Design review of a minibinder against ketopantoate hydroxymethyltransferase from Paenibacillaceae

Target sequence: MIESTLLKELATHVNTRIAKVVLNKTYVITEFTVKQVSKSVVNLEYMIPLGSVDSVSLIELRAADGTVLTSNDVYIPLTSDTIIKQPITVKEVA

Starting binder: SDDEEIEELAEFIRKYLPKALKLEQKIEVYDAKTDELIGSYTSKDSLNPLAPEYAEVLVKAAKDGDAGGKEKLKKLAAQVKKYEEEKEE

Predicted starting complex, target first:
Amino acid sequence: MIESTLLKELATHVNTRIAKVVLNKTYVITEFTVKQVSKSVVNLEYMIPLGSVDSVSLIELRAADGTVLTSNDVYIPLTSDTIIKQPITVKEVA
Amino acid sequence: SDDEEIEELAEFIRKYLPKALKLEQKIEVYDAKTDELIGSYTSKDSLNPLAPEYAEVLVKAAKDGDAGGKEKLKKLAAQVKKYEEEKEE
């Protein structure tokens, strides 16, 4: 088993590397209302403003240099300002 | 040499860490006006882009003479190796 302290350290590295959210490979969000690590979980919150895109079909978390760290297919039609809460857990593959 | 040992450990971590660990995430979608949940998604991603970078952070710490950096690199590699030995391919 991998120790919880190492899982937390990797979660901290993941949190440090996350710099921006990119919607549909076009719209960039650089401000997070929550970006913190608790145990082995990276807790992210950010707002998608109405008018940024018509609907969100792809959410990427990217590093500052543009490296894609995570990629998620979604379908979010934007009818108002929208809040995303995105916990990321570092887990052993079992 | 010391530099060669560090690079071997980094190479091992780059190759095997993504096999031992994963990111599991949930995307919860809320209306900002009402605070009501309007959708959710669950996905899993590999550590492939992050394992090389984490290894390089530890390599830099070890090469900069940070006493904890080399030890942390060795500890991570040992635990990942033990995990791989306990798990079938």

All structures and binding effects here were computed, so however plausible, they are predictions and not measurements.

Variant 1. The starting design, the first incumbent, received K19R, D31N, S43A and Y54R. K19 grazed target V93, D31 and S43 hydrogen-bonded to target S80 and N72, and helical Y54 bonded to target E9 while packing against L10 and H13. Predicted binding was reduced. R19 and N31 kept the old contacts and R54 formed a salt bridge with E9, but A43 lacked the hydroxyl to bond with N72. That loss or the missing aromatic ring may have mattered.

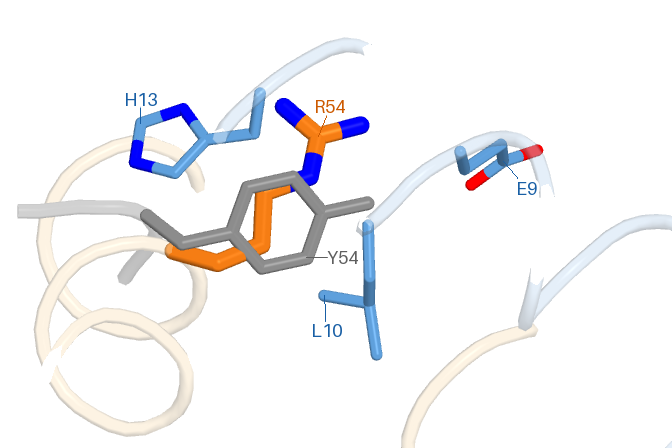
Y54R beside target E9, L10 and H13, with the old side chain gray, the new one orange and target residues blue. Each close-up shows one of several predicted models, with close polar atoms joined by dashes; the text goes by what most predictions agree on, which may be fewer bonds.

Variant 2. K22P, V29I, E53R and Y83I came together. In the binder's first strand, K22 paired with the backbone of target K91 and V29 packed against target I76 and I84. Helical E53 and Y83 met target R17 and E92/V93, respectively. Predicted affinity was much lower. R53 brought like charge near R17, and backbone pairing between binder A20 and target V93 disappeared, as did the V93 bond from position 83. Repulsion and a frayed strand end are both plausible causes.

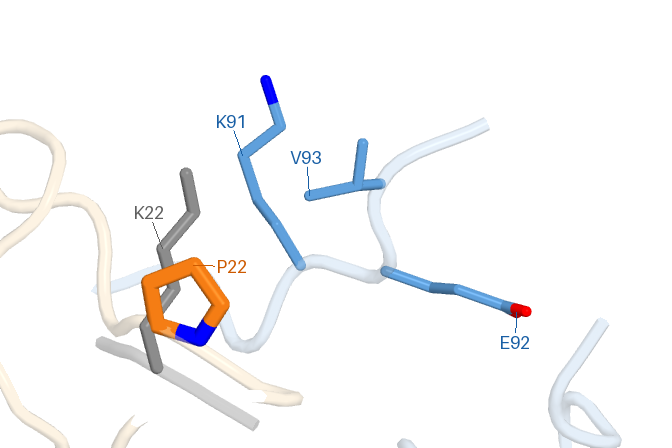
K22P with target K91, E92 and V93.

Variant 3. L17N replaced a first-helix leucine that only brushed target L10. It was predicted to weaken binding. N17 made no stable contact, and binder L21 shifted from target L7 and E92 toward L10. The leucine may have supported neighboring hydrophobic packing in a way a polar amide could not.

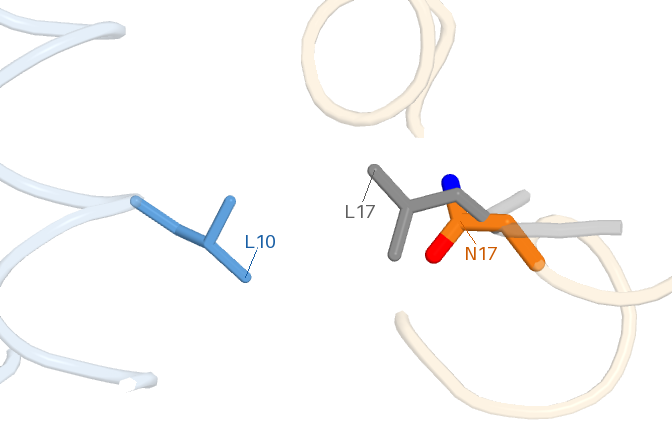
L17N near target L10.

Variant 4. A20G removed the methyl group from a residue at the end of the first helix, whose backbone bonded to target V93. The mutation was computed to be unfavorable. That bond survived, although binder L21 and L47 lost touch with target L7 and L10. Glycine's flexibility may have loosened the entry to the strand.

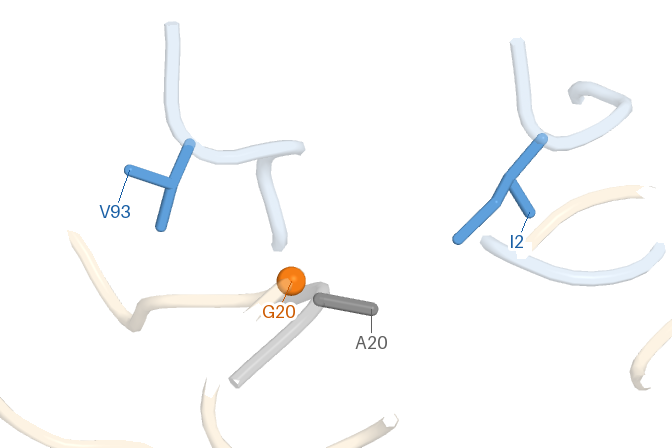
A20G with target I2 and V93.

Variant 5. L50G changed a second-helix leucine that lay against target V14, R17 and L69. The result was a poorer predicted binder. G50 scarcely reached target L10, H13 and V14, so the likely cost was lost hydrophobic filling, perhaps compounded by a less stable helix.

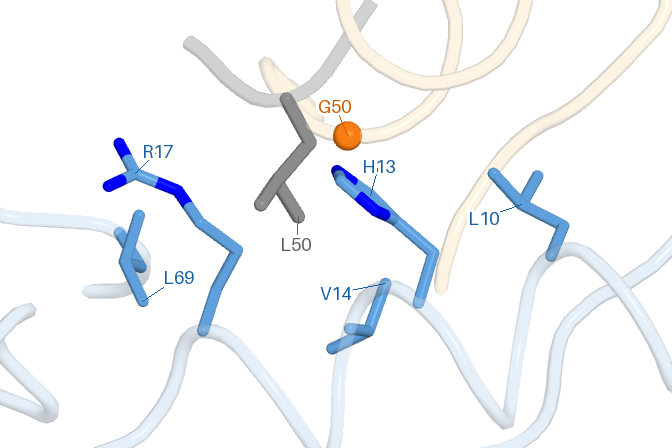
L50G among target L10, H13, V14, R17 and L69.

Variant 6. This variant combined Y30E, A32L, P49Y and L50S. Y30 and A32 paired with the backbone at target I83 and D81, P49 touched target L69, and L50 covered V14, R17 and L69. Predicted affinity was lower. The first three positions kept their contacts, and E30 added a salt bridge to target K85, but S50 had no lasting contact. Given L50G, the missing leucine is the leading suspect.

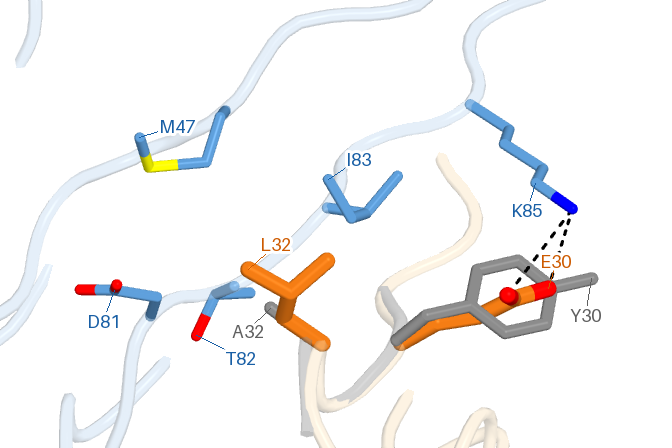
A32L and Y30E with target M47, D81, T82, I83 and K85.

Variant 7. E53S replaced the second-helix glutamate that packed against target R17 and formed a salt bridge with it. Predicted binding was improved, and this variant became the incumbent. S53 hydrogen-bonded to both H13 and R17 of the target. Elsewhere, binder Y83 gained a bond to target E92, while Y54 lost its bond to E9. A short hydroxyl may suit this site because it reaches both partners without immobilizing a long, charged side chain.

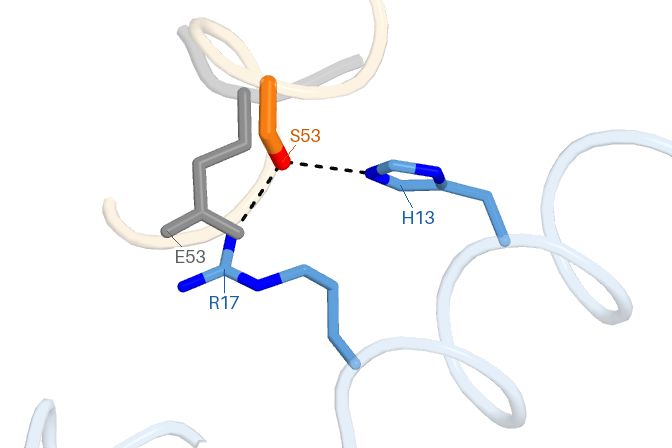
E53S with target H13 and R17.

Variant 8. L17E, Q25F, L50F and L76G were made on the E53S background. The three leucines touched target L10, the V14/R17/L69 patch and L6, respectively. Strand residue Q25 packed against target T70 and I88 and bonded to N72 and Q86. The set was predicted to weaken binding greatly. F25 kept the packing without the bonds, F50 held only V14, and E17 and G76 hardly met the target. Poorer packing at several sites probably added up.

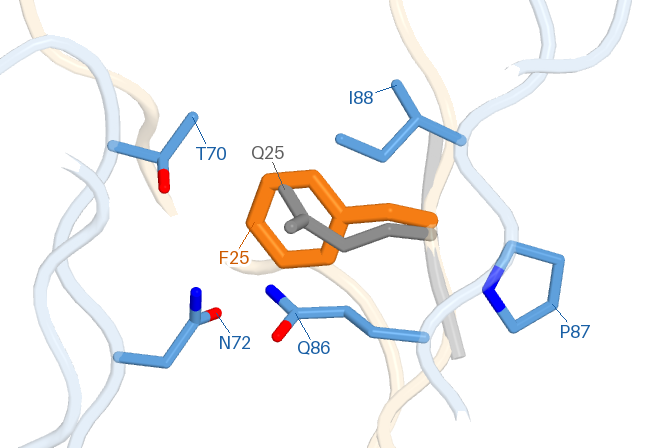
Q25F among target T70, N72, Q86, P87 and I88.

Variant 9. The mutations were P18A, K19E, L47M and Y54F. P18 had no regular target contact, K19 skimmed target V93, loop residue L47 rested on target L10, and Y54 lay against L10 and H13. This was a far poorer predicted binder. F54 actually spread onto target L6 and E9, while E19 left V93 and M47 only grazed L10. These modest changes do not explain so large a drop.

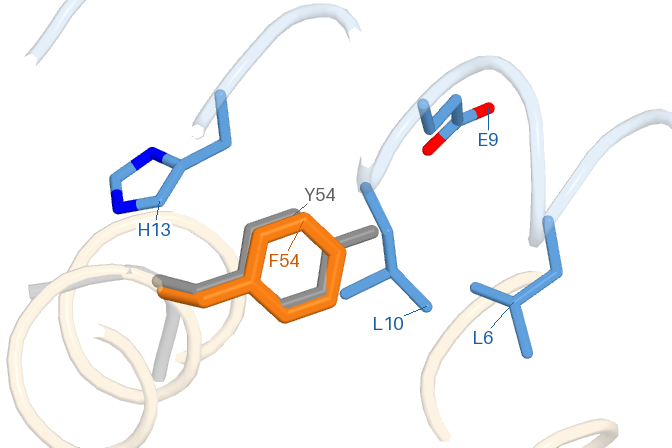
Y54F with target L6, E9, L10 and H13.

Variant 10. L21Y altered the start of the binder's first strand, where leucine packed among target I2, L7, V90 and E92. Predicted binding was reduced. Y21 contacted L6, L7, L10 and E92 instead, and binder K75 and Q79 lost their salt bridge and backbone-directed bond to target E3. A large ring with a polar tip may have fitted this mostly hydrophobic site poorly and displaced the third helix.

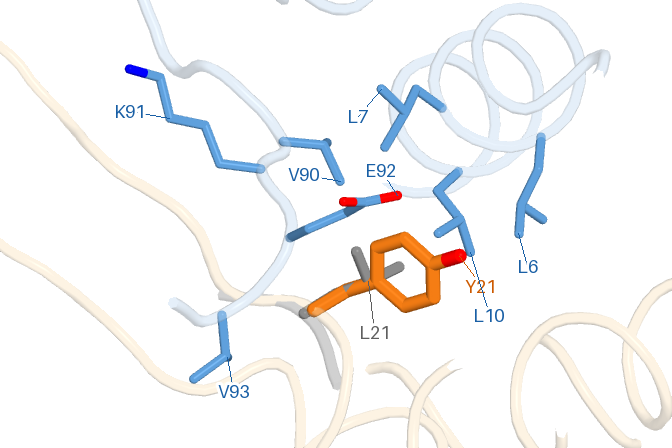
L21Y among target L6, L7, L10 and V90 through V93.

Variant 11. L47H changed the loop leucine resting on target L10. Predicted affinity was lower. H47 found no stable partner, binder S43 lost its bond to target N72, and binder L21 moved off target L7 and E92. The more polar imidazole may have unsettled the loop and its neighbors.

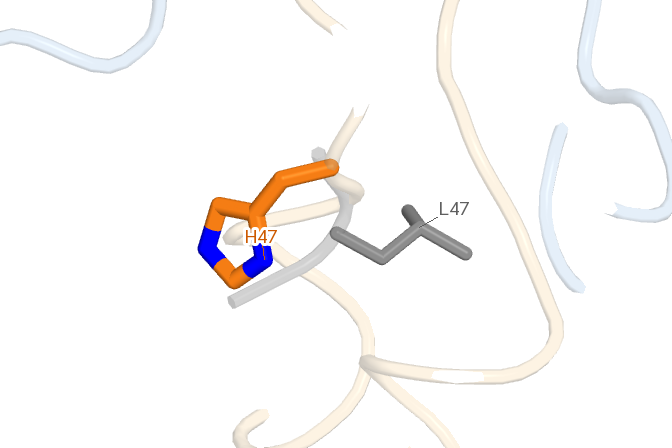
L47H, with the old binder laid onto the new pose and no target residue close enough to draw.

Variant 12. K22E, Q25V, K26V and L76I entered together. K22 and K26 paired with the backbone at target K91 and P87, Q25 bonded to target N72 and Q86, and third-helix L76 touched target L6. The combination was computed to be favorable and became the incumbent, retaining E53S. Backbone pairing held, V25 packed against target T70, N72, Q86 and I88, and binder L21 and Y54 joined I76 on L6. Binder L47 left target L10, so that contact appeared dispensable. Beta-branched valines may have stabilized the strand, and E22 may suit the positive K91 nearby, but no mutation can be credited alone.

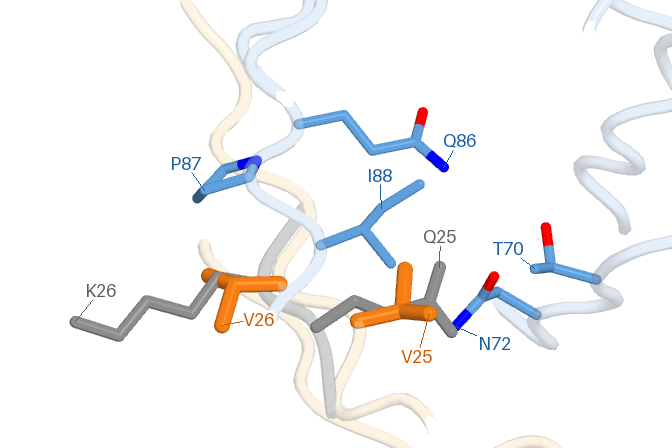
Q25V and K26V with target T70, N72, Q86, P87 and I88.

Variant 13. The new incumbent received Y30W, S43N, Y54H and Q79M. Y30 packed against target K85, S43 bonded to target N72, Y54 covered target L6, L10 and H13, and Q79 bonded to the backbone of target E3. The set was predicted to weaken binding. W30 added packing on target I83, but N43 switched to the target S71 backbone, H54 missed L6, and M79 could not keep the E3 bond. Those losses may have outweighed the gain.

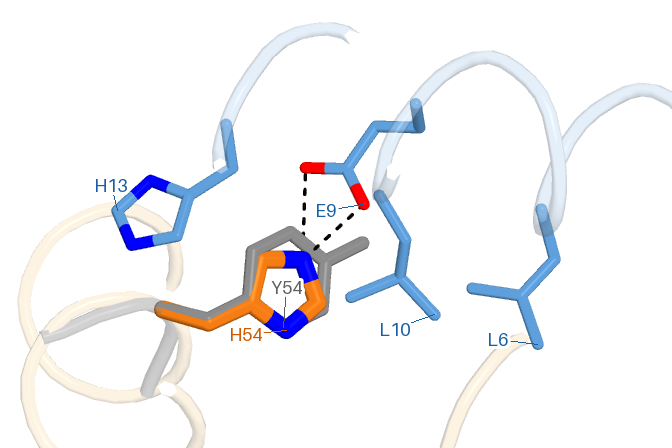
Y54H with target L6, E9, L10 and H13.

Variant 14. L21P, A32K, K82M and Y83E were combined. L21 sat among target I2, L6, L7 and E92, and A32 against target M47, D81 and I83. In the third helix, K82 brushed target M1, while Y83 packed against target I2 and E92 and bonded to V93. Predicted binding was sharply reduced. P21 shifted to target L10 and V90, K32 left M47, and M82 and E83 disengaged. Binder A20 also lost its pairing with V93, suggesting that this end of the interface had opened, as in variant 2.

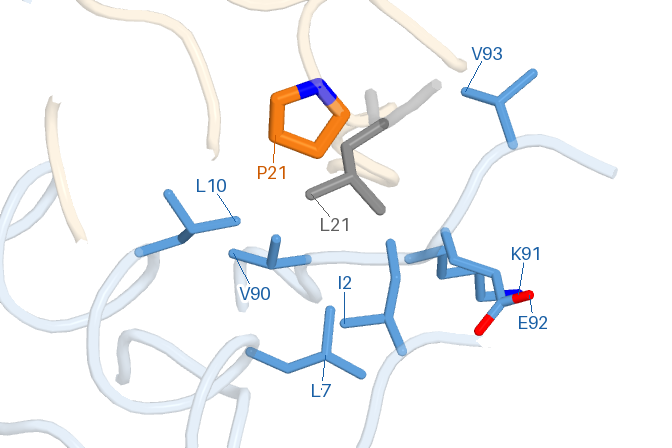
L21P among target I2, L7, L10 and V90 through V93.

Variant 15. E24K reversed the charge of a strand residue that paired with target T89 and formed a salt bridge with target K91. Predicted binding was essentially unchanged, and the incumbent stayed. K24 kept the backbone bond and the packing on K91, while binder E22 took over the salt bridge, which probably cushioned the reversal.

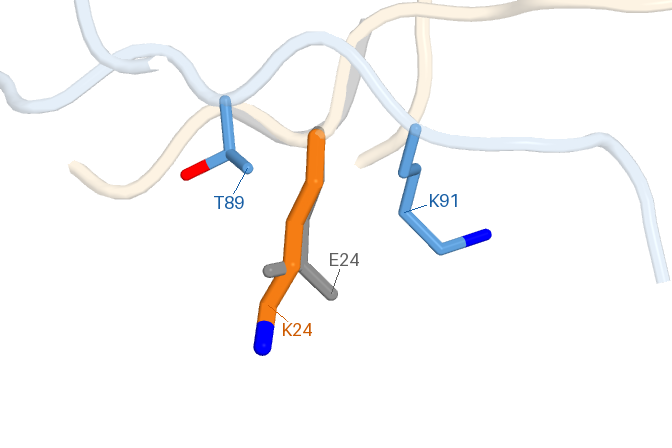
E24K with target T89 and K91.

Variant 16. This variant carried L21F, V26Y, D45E and E86V. L21 packed among target I2, L6, L7 and E92, V26 paired with target P87, second-strand D45 met target T70 and S71, and E86 grazed target M1. Predicted affinity was about the same, so nothing was carried forward. Y26 and E45 preserved the old contacts, V86 made none, and F21 traded I2 for target L10 and V90. Phenylalanine may be easier to bury here than tyrosine, though the other mutations could have masked a cost.

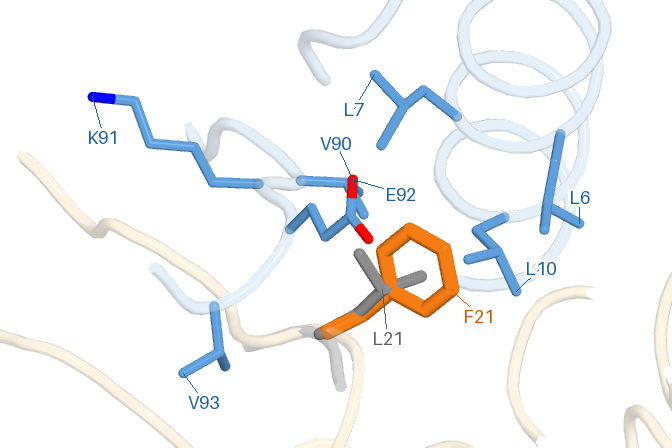
L21F among target L6, L7, L10 and V90 through V93.

Variant 17. L17M, E22Y, Y41I and S43L were introduced. L17 touched target L10 and E22 paired with target K91. In the second strand, Y41 met target V74 and Y75, and S43 bonded to target N72. The result was neither a better nor a poorer predicted binder, and the incumbent remained. M17 kept L10, Y22 packed along K91 through V93, and I41 lost contact. L43 packed against N72, which gained a bond from binder D45. Gains and losses may have balanced.

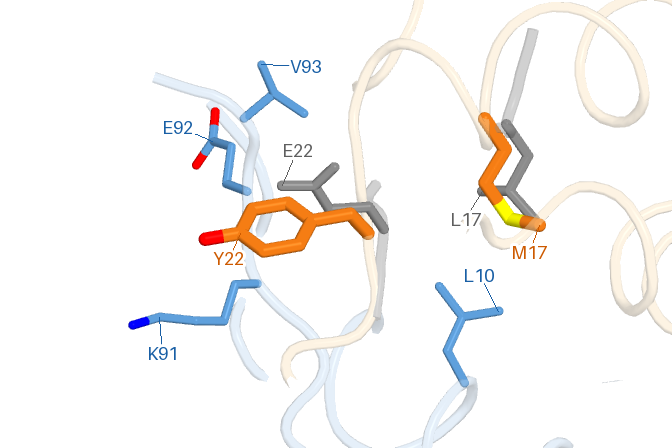
E22Y and L17M with target L10, K91, E92 and V93.

Variant 18. E22P changed the strand residue that paired with target K91 and packed against V93. It was computed to be strongly unfavorable. Both contacts persisted, so they do not explain the result. Proline lacks an amide hydrogen and restricts the backbone, which probably compromised strand pairing where lysine, glutamate and tyrosine all fitted. K22P may likewise have contributed in variant 2.

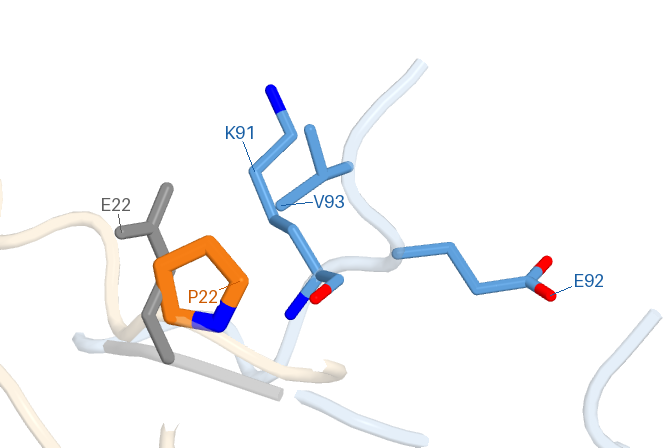
E22P with target K91, E92 and V93.

The best design overall was variant 12, carrying K22E, Q25V, K26V, E53S and L76I. Its predicted binding was greatly improved over the start, and its interface was modelled with confidence.

Final binder: SDDEEIEELAEFIRKYLPKALELEVVIEVYDAKTDELIGSYTSKDSLNPLAPSYAEVLVKAAKDGDAGGKEKLKKIAAQVKKYEEEKEE

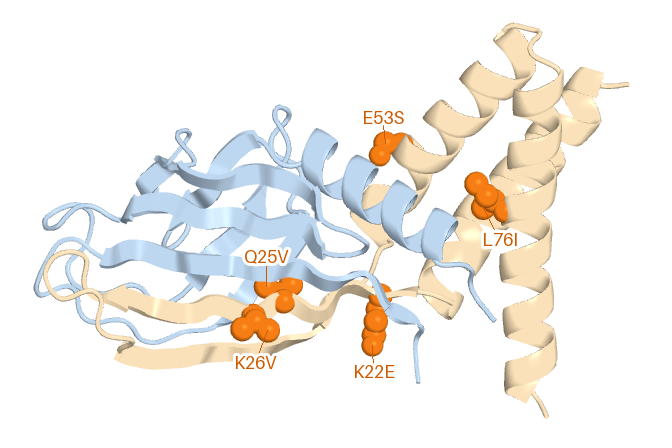
The final complex, with the target pale blue, the binder pale orange and side chains that differ from the start as orange spheres.

The predictions favored a binder whose residues 20 to 32 paired with the target backbone from V93 to D81. Along that stretch they favored alanine over glycine at 20, leucine or possibly phenylalanine at 21, and, as part of a group, valines at 25 and 26. Binder L23, I27 and V29 supplied hydrophobic packing throughout, though only V29 was ever varied. Position 24 accepted either charge with E22 nearby.

Against the target's helix, the predictions favored a hydrophobic residue at binder position 17, leucine at 47 and 50, and serine at 53 facing H13 and R17. Y54, Q79 and Y83 also look worth keeping, although they were changed only in groups. The clearest things to avoid were proline at 22, glycine at 20 or 50, tyrosine at 21, and polar replacements for the leucines at 17 and 47. Proline at 21 and arginine at 53 were suspect on weaker evidence. Salt bridges were not reliably rewarded, and the predictions appeared to depend more on intact strand pairing and well-fitted packing.